Researcher: An arginine sits in a short loop between two helices of this site, with charged groups and hydrophobic patches nearby. The target is the C-terminal domain of a Microbacterium TetR family transcriptional regulator.

Target sequence: MDLFRHLVKTAFRNEERPGIVQAYTVLSAESVTDDHPGRDFFQTRYRTLRSEVDQAFRAVCAERGVDAPDTVDHAAAGILAVMDGLQVQWLLDPDRVELARASQFAIEALVAAVLSPQPSDVSA

Starting minibinder, 85 residues: GKKKLSKAEAILLLLEILGLLFDFDNYADDEDDEDDEEEIVKEAKKLLEIFEKYAGKDGKVYKQFRKVAKEVDAKVDKVEKALKQ

Modelled complex:
């Protein structure tokens, strides 16, 4: 749970540094091209961040006796994707998108979904 | 002759600065870690000065640098005020 609280705090800090967030957002989007010099930086960054979130989920699942191996990988990628996507929307419309509170809602929802699994996943 | 960063080198330097600033946030939630914050902000400032001295001033990466530099300068001012008290 410490990592998830840290991600929420990061979203609050980002509201105070829009220029730094904008630089990150533009460069990360541009880095998806094969020739962009930042591609390795962002590939490594997202691999590291997904691994950290994955480990945090697995630790909490193990502590609570929850078995959710496949959903954890999707939840980790999903948290990072939502935070990045909310940054884009907030940068474009800061008066209508609350970056930190929207990020907190999404993070809490994904944590809850991992920790409250159904008896079978075939209904999905 | 003059020594200039290529566009790719300028991008990589700006990414190094951003990595430093975001890594600090991952560890700087402890109250009273002002010395660690000061060191990170000072290192970011040094790299931004290298960027300004050697990078081309036309184009998108320079505009992004300007925004980052402004916010780092404001953070330096806040850190210096905190240490003064």
């Amino acid at each position: 749970m410490d990592l998830f609280r840290h991600l929420v705090k990061t979203a609050f800090r980002n509201e105070e540094r829009p220029g730094i967030v904008q630089a990150y957002t533009v460069l990360s989007a541009e880095s998806v091209t094969d020739d962009h010099p930042g591609r390795d930086f962002f590939q490594t960054r997202y691999r590291t961040l997904r691994s950290e979130v994955d480990q945090a989920f697995r630790a909490v699942c193990a502590e609570r006796g929850v078995d959710a191996p496949d959903t954890v990988d999707h939840a980790a990628a999903g948290i990072l994707a939502v935070m990045d996507g909310l940054q884009v929307q907030w940068l474009l419309d800061p008066d209508r998108v609350e970056l930190a509170r929207a990020s907190q809602f999404a993070i809490e929802a994904l944590v809850a979904a991992v920790l409250s699994p159904q008896p079978s996943d075939v209904s999905a | 002759g003059k020594k200039k960063l290529s566009k790719a080198e300028a991008i990589l330097l700006l990414l190094e600065i951003l990595g430093l600033l975001f890594d600090f946030d991952n560890y700087a939630d402890d109250e009273d870690d002002e010395d660690d914050e000061e060191e990170i902000v000072k290192e970011a400032k040094k790299l931004l000065e290298i960027f300004e001295k050697y990078a081309g001033k036309d184009g998108k990466v320079y505009k992004q640098f300007r925004k980052v530099a402004k916010e780092v300068d404001a953070k330096v001012d806040k850190v210096e005020k905190a240490l003064k008290q």

Modeller: The structures are models and every effect on binding is an estimate, untested by experiment. The binder's first helix runs from the target's Pro37, past Leu27, Phe41 and Phe42, to that arginine, Arg17. Its third helix lies along the target's Pro18 to Ala23.

Researcher: The first trial is D25T/N26H/E71Y. Binder Asp25 forms a salt bridge with target Arg17, Asn26 grazes His6 and Thr10, and Glu71 hydrogen-bonds to the backbone of Gly19 and Ile20. Is this likely to hurt the interaction?

Modeller: Yes, it is predicted to hurt. Thr25 and His26 make no lasting contact, and Tyr71 rests against target Arg17 and Ile20 without the hydrogen bonds. Losing two carboxylates near an arginine is a plausible cause.

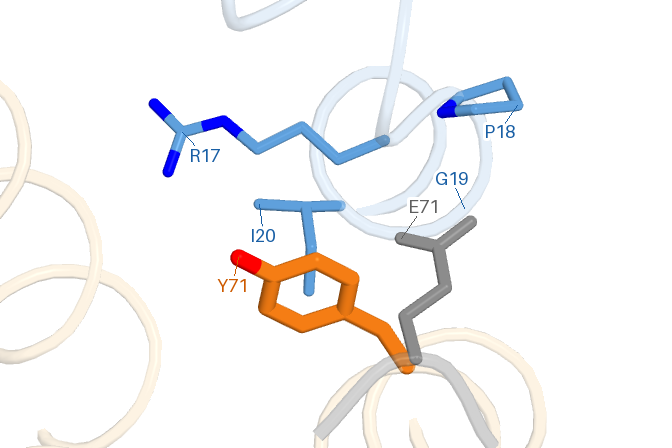
E71Y beside target Arg17, Pro18, Gly19 and Ile20, with the old side chain gray, the new one orange and the target's residues blue. Dashes in these pictures mark polar contacts in a single prediction; the text goes by what most predictions agree on, which may be fewer bonds.

Researcher: In I11N/L15H/D25E/Q64K, binder Ile11 starts against target Pro37, Leu15 against Leu27, Phe41 and Phe42, Asp25 against Arg13 and Arg17, and Gln64 against Ala23. Does predicted binding go down?

Modeller: Yes, steeply, and no reliable complex emerges. Making two hydrophobic contacts polar at once may contribute, but the four edits cannot be separated.

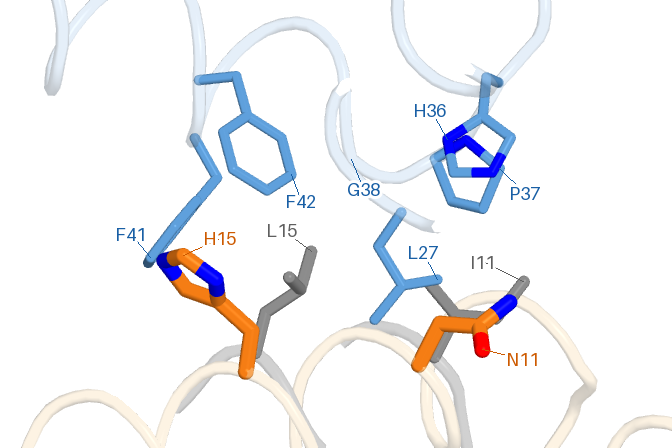
L15H and I11N, overlaid on the earlier pose, near target Leu27, Pro37, Phe41 and Phe42.

Researcher: Take F22A/N26Y/R66E. Binder Phe22 lies against target Arg17, Ile20 and Tyr24, Asn26 brushes His6 and Thr10, and Arg66 has no regular partner. Is the binder stickier in the model?

Modeller: No, it is predicted to be less sticky. Tyr26 meets target His6, but Ala22 only grazes Arg45. A methyl group probably cannot fill the space the ring leaves.

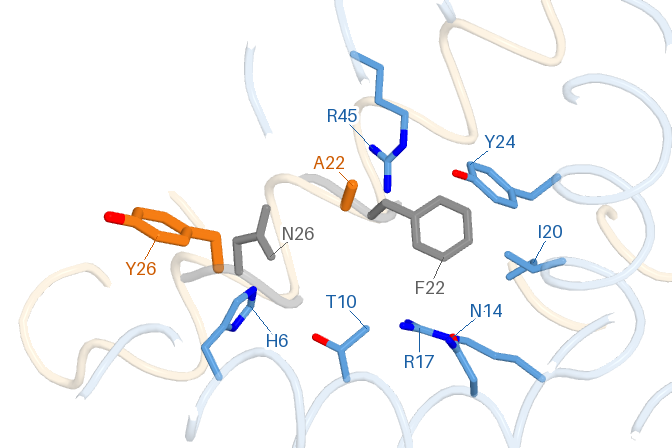
F22A and N26Y near target His6, Arg17, Ile20, Tyr24 and Arg45.

Researcher: F22A/D36A/K67G/K84A removes that ring too, along with binder Lys67, which touches target Gly19 and Gln22. Binder Asp36 and Lys84 are clear of the target. Would this compromise the hold?

Modeller: Yes, the modelled hold weakens. Ala22 again just reaches target Arg45, and Gly67 hardly meets Gly19. The missing ring is the shared suspect, though it is never removed alone.

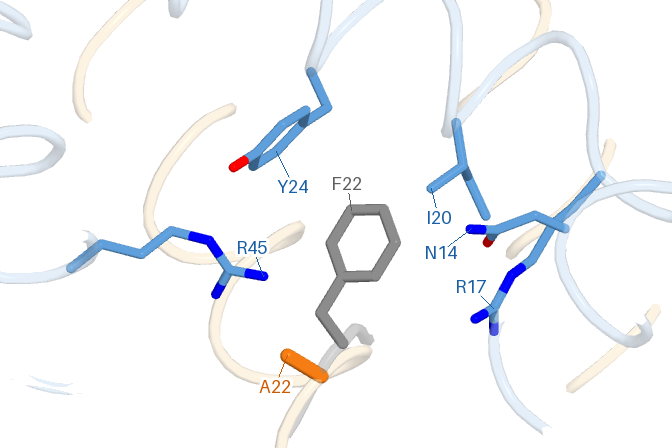
F22A beside target Arg17, Ile20, Tyr24 and Arg45.

Researcher: L12V/F22V/K67E changes binder Leu12, on target Pro37, together with Phe22 and Lys67, whose partners are as before. Is it likely to hurt?

Modeller: Yes, the predicted damage is large, with no dependable placement of the binder. Valine is shorter than either residue it replaces and less suited to a helix, which may matter alongside the charge reversal.

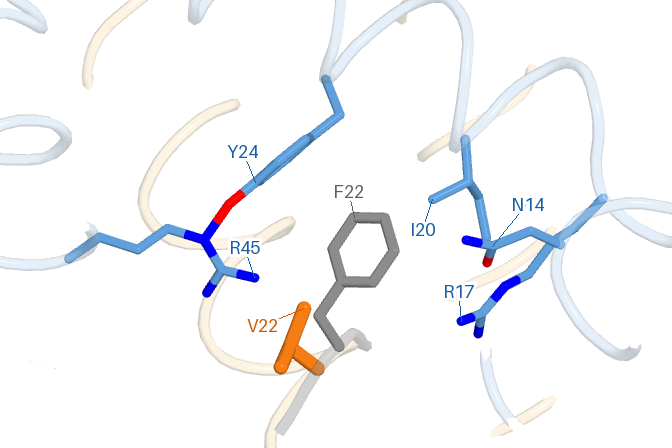
F22V near target Arg17, Ile20 and Tyr24.

Researcher: With L21M/K67R/E71V, binder Leu21 begins on target Ile20, Lys67 on Gly19 and Gln22, and Glu71 on the stretch from Arg17 to Ile20. Does computed binding drop?

Modeller: Yes, sharply, and the model settles on no convincing complex. The first two edits are conservative, so I suspect Val71, whose side chain cannot accept hydrogen bonds from the target backbone.

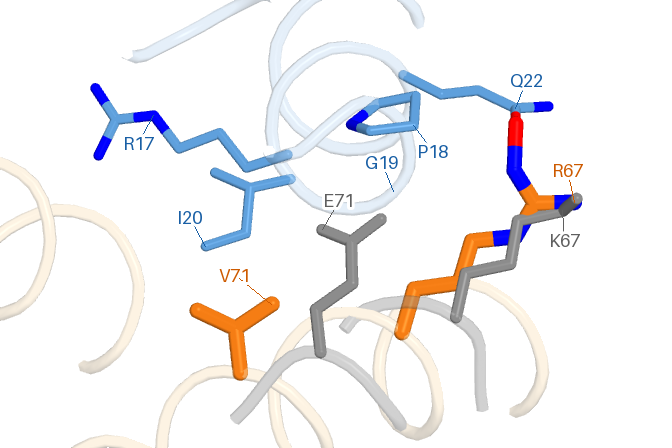
E71V and K67R beside target Arg17 to Ile20 and Gln22.

Researcher: K67G/E71D/V72I/K75M revisits binder Lys67, by target Gly19 and Gln22, and Glu71, with its backbone hydrogen bonds. Binder Val72 and Lys75 have no stable contacts. Does it come out stickier?

Modeller: Yes, it is predicted to be stickier, and all four edits enter the running best. Asp71 keeps the hydrogen bonds to target Gly19 and Ile20. Gly67 skims Gly19, while Ile72 and Met75 skim Ile20. The target's backbone NH groups are probably exposed at the start of this helix, and a shorter carboxylate may cap them more snugly. No single edit can take the credit.

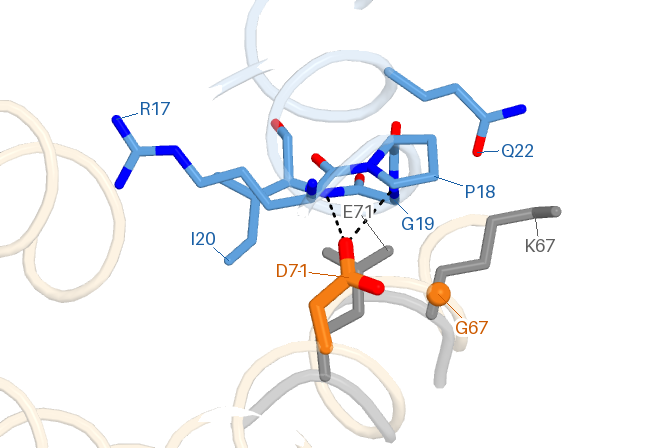
E71D and K67G beside target Arg17 to Ile20 and Gln22.

Researcher: On that design comes A8I/L18E/F22Y/F65Q. Binder Ala8 touches target Pro37, Leu18 touches Ala23 and Tyr24, Phe22 touches Arg17, Ile20 and Tyr24, and Phe65 touches Ala23, Val26 and Leu27. Would the hold suffer?

Modeller: Yes, severely by prediction, leaving no trustworthy pose. Glu18 and Gln65 would put polar groups against a largely hydrophobic surface, where shedding their water is probably costly.

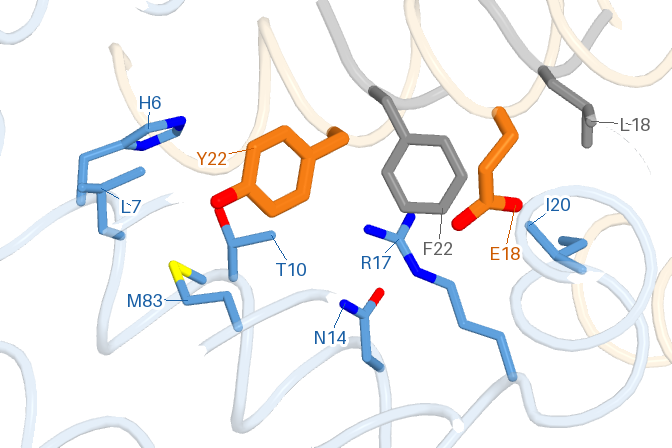
F22Y and L18E, overlaid on the earlier pose, with target residues including Thr10, Arg17 and Ile20.

Researcher: Consider A8W/L21E/F24S. Binder Ala8 sits on target Pro37, Leu21 lies on Ile20 and makes a backbone hydrogen bond to Arg17, and Phe24 brushes His6. Is that likely to hurt?

Modeller: Yes, the expected loss is large, and the binder's position becomes uncertain. Tryptophan may crowd the target's proline, and glutamate is a poor partner for its isoleucine.

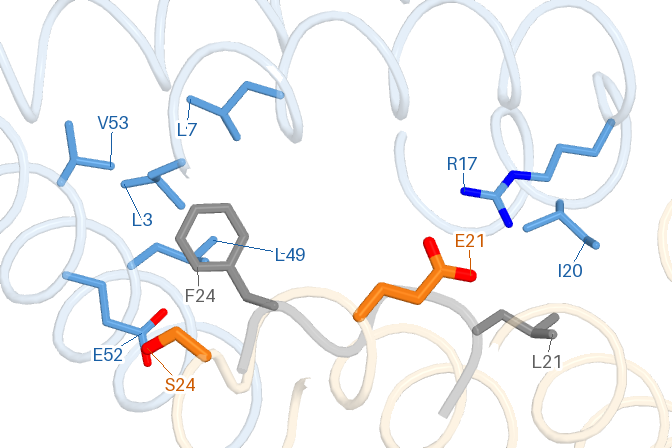
L21E and F24S, overlaid on the earlier pose, with target residues including Arg17, Ile20 and Glu52.

Researcher: In L14I/Y27I/M75V, binder Leu14 contacts target Leu27, binder Tyr27 contacts Leu3 and His6, and Met75 grazes Ile20. Does predicted binding go down?

Modeller: Yes, it falls. Ile14 keeps its partner, Ile27 loses touch with the target, and Val75 only brushes target Arg17. Binder Phe22 also trades Arg17 and Ile20 for Phe41. Shorter side chains may cost some reach.

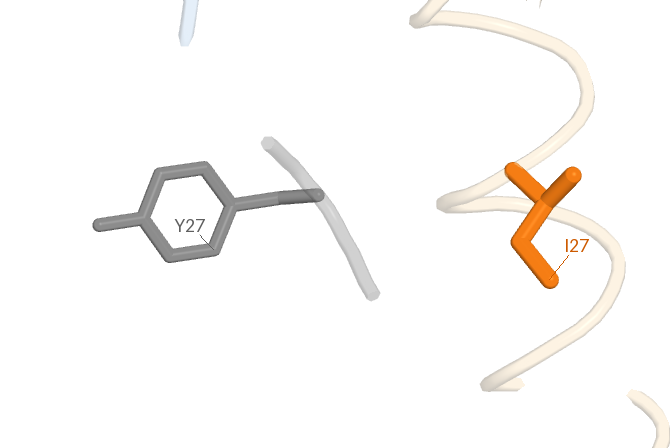
Y27I, with the old binder overlaid on the new pose and no target residue near enough to draw.

Researcher: For I11M/L15Y/E31H, binder Ile11 rests on target Leu27 and Pro37, Leu15 on Leu27, Phe41 and Phe42, and Glu31 on nothing lasting. Is the modelled binder stickier?

Modeller: No, it is predicted to be far less sticky. Tyr15 retains those partners and even hydrogen-bonds to the backbone of target Gly38. But Met11 only skims Leu27, Glu30 and His36, and binder Leu12 leaves Pro37. The bulky ring may push this end of the helix out of place.

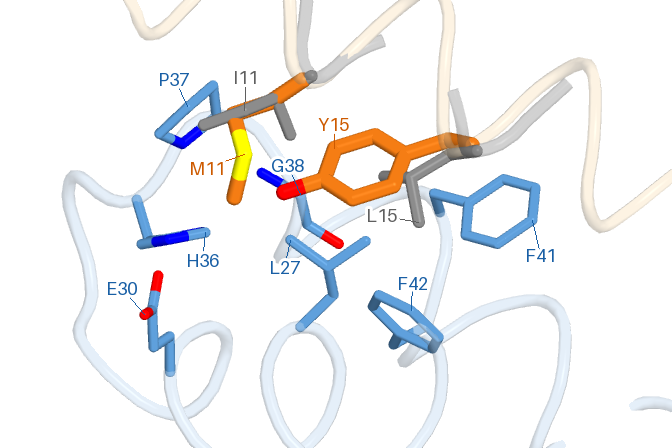
L15Y and I11M among target Leu27, Glu30, His36, Pro37, Gly38, Phe41 and Phe42.

Researcher: Next is L21I/N26R/Q64L. Binder Leu21 touches target Ile20 and Arg17, Asn26 now has no steady partner, and Gln64 grazes Gln22, Val26 and Glu30. Would this compromise the hold?

Modeller: Unlikely; the predicted hold tightens, and these edits join the running best. Ile21 stays on target Ile20. Arg26 hydrogen-bonds to His6 and forms a salt bridge with Glu52, while Leu64 settles against Gln22, Ala23, Val26 and Leu27. Binder Asp29 also gains a hydrogen bond to His6. The long cation and the added hydrophobic cover may both help.

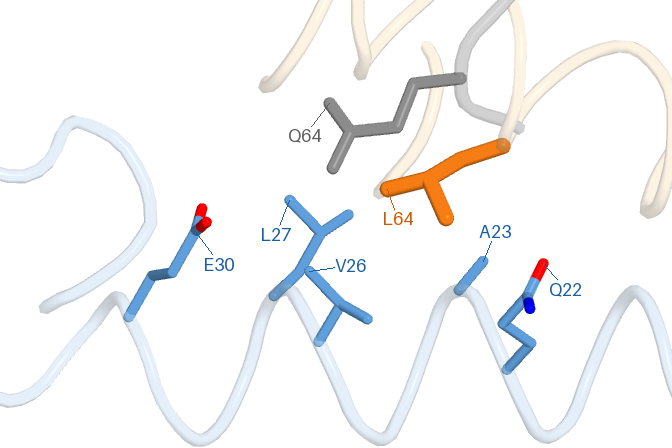
Q64L beside target Gln22, Ala23, Val26, Leu27 and Glu30.

Researcher: From there, L15N/K53R/V61Y replaces binder Leu15, on target Leu27, Phe41 and Phe42, and the noncontacting Lys53 and Val61. Is it likely to hurt?

Modeller: No, the predicted interaction stays about the same, so the running best stands. Asn15 keeps only target Phe41, while Tyr61 reaches Leu27 and hydrogen-bonds to Glu30. That could be an even trade, though this trial cannot establish it.

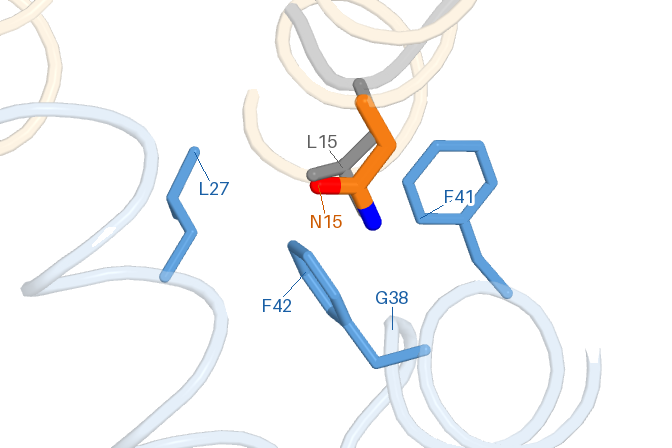
L15N near target Leu27, Gly38, Phe41 and Phe42.

Researcher: In I11L/L12Q/F24Y/D25V, binder Ile11 and Leu12 begin on target Pro37, Phe24 brushes Arg17, and Asp25 forms the salt bridge to it. Does computed binding decline?

Modeller: Yes, by a lot. Leu11 touches target Leu27 and Pro37, Gln12 hydrogen-bonds to the Pro37 backbone, and binder Tyr24 has no lasting contact. Val25 meets Thr10 and makes a backbone hydrogen bond to His6. These gains probably cannot replace the salt bridge and the leucine's packing.

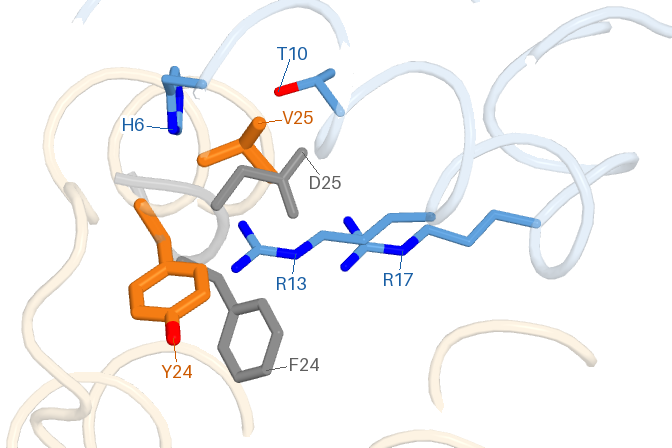
D25V and F24Y near target His6, Thr10, Arg13 and Arg17.

Researcher: K2N/L15N/V61Y again takes binder Leu15 from target Leu27 and both phenylalanines. Binder Lys2 and Val61 make no regular contact. Is the result stickier?

Modeller: No, it is predicted to be about equally sticky and is not kept. Asn15 again touches target Phe41, and Tyr61 finds Leu27 and Glu30. Asn2 stays off the interface.

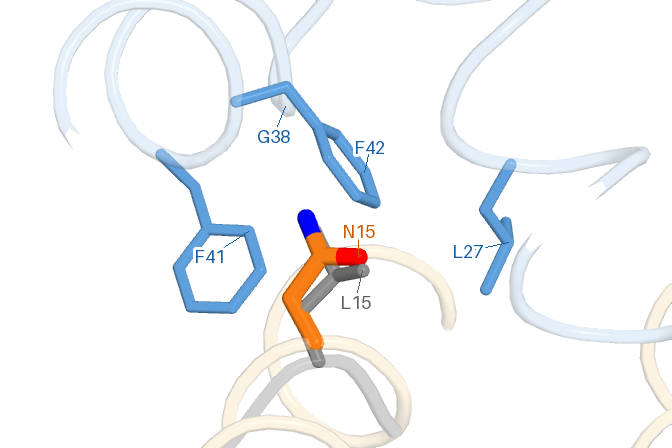
L15N beside target Leu27, Gly38, Phe41 and Phe42.

Researcher: A10E/L15N/K45H changes the same leucine on that patch, with the noncontacting binder Ala10 and Lys45. Would the hold be compromised?

Modeller: Unlikely; the modelled hold is about level, and the running best remains. Asn15 touches target Phe41 and Phe42, and the other two stay clear. So this design seems to tolerate asparagine without any compensation from Tyr61.

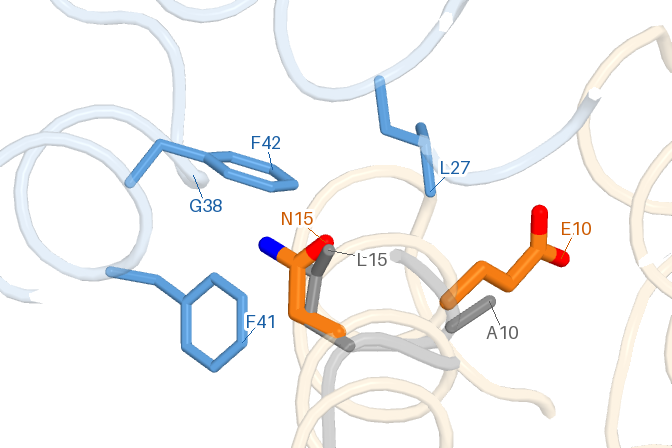
L15N and A10E, with target Leu27, Gly38, Phe41 and Phe42.

Researcher: In L15I/F22Y/D25F/L64Q, binder Leu15 sits on that patch, Phe22 now lies on target Tyr24, Phe41 and Arg45, Asp25 pairs with Arg17, and Leu64 covers Gln22, Ala23, Val26 and Leu27. Is this likely to hurt?

Modeller: Yes, the predicted loss is large. Ile15 loses target Leu27, Tyr22 swaps Phe41 for Ile20, and Gln64 merely brushes Gln22 and Val26. Phe25 lies against Arg13 and Arg17 without balancing their charge, and binder Asp29 loses its salt bridge to Arg13. Lost charge pairing and thinner packing probably combine.

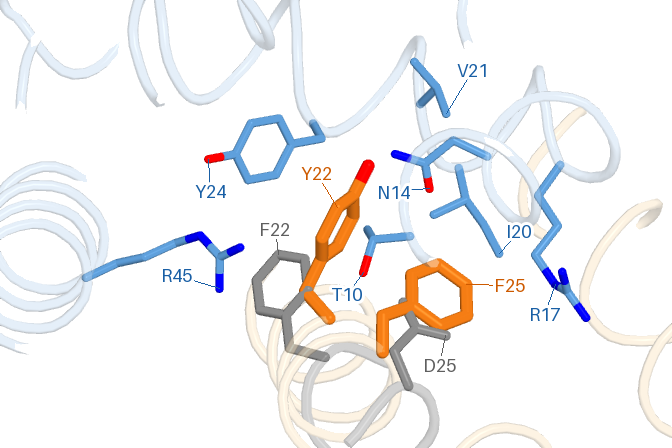
F22Y and D25F with target residues including Arg17, Ile20, Tyr24 and Arg45.

Researcher: Which design is best overall?

Modeller: The one carrying K67G/E71D/V72I/K75M and L21I/N26R/Q64L. Its interface is confidently modelled, and its predicted binding is far better than the starting design's.

Final sequence: GKKKLSKAEAILLLLEILGLIFDFDRYADDEDDEDDEEEIVKEAKKLLEIFEKYAGKDGKVYKLFRGVAKDIDAMVDKVEKALKQ

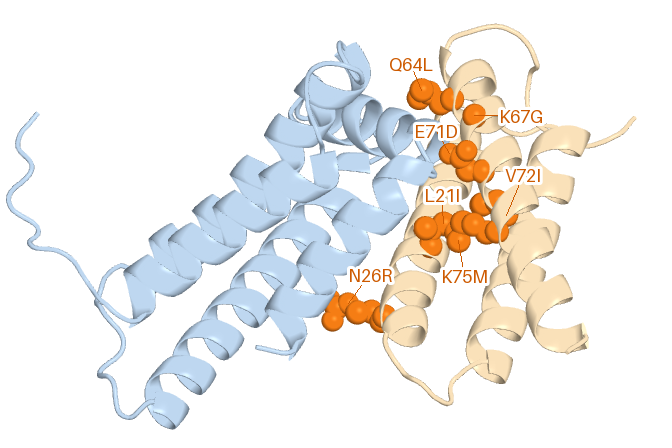
The final complex, with the target pale blue, the binder pale orange and the side chains that differ from the start as orange spheres.

Researcher: What does this target want from a binder?

Modeller: The predictions favor carboxylates around the target's Arg17: binder Asp25 for the salt bridge, and Asp71 for the backbone of Gly19 and Ile20. Nearby, binder Arg26 and Asp29 pair with target Glu52 and Arg13, and both hydrogen-bond to His6.

They also favor broad hydrophobic cover. Binder Ala8, Ile11 and Leu12 sit on target Pro37, Leu14 and Leu15 on Leu27, Leu18 and Phe22 on Tyr24, Ile21 and Val68 on Ile20, and Leu64 on Ala23 and Val26. Position 15 tolerates asparagine, although variants with histidine, tyrosine or isoleucine there fare much worse.

The models suggest avoiding the loss of either acid at binder positions 25 and 71, a small side chain at 22, and charges at 18 or 21. Every trial combines edits, so these preferences for individual positions remain inferences.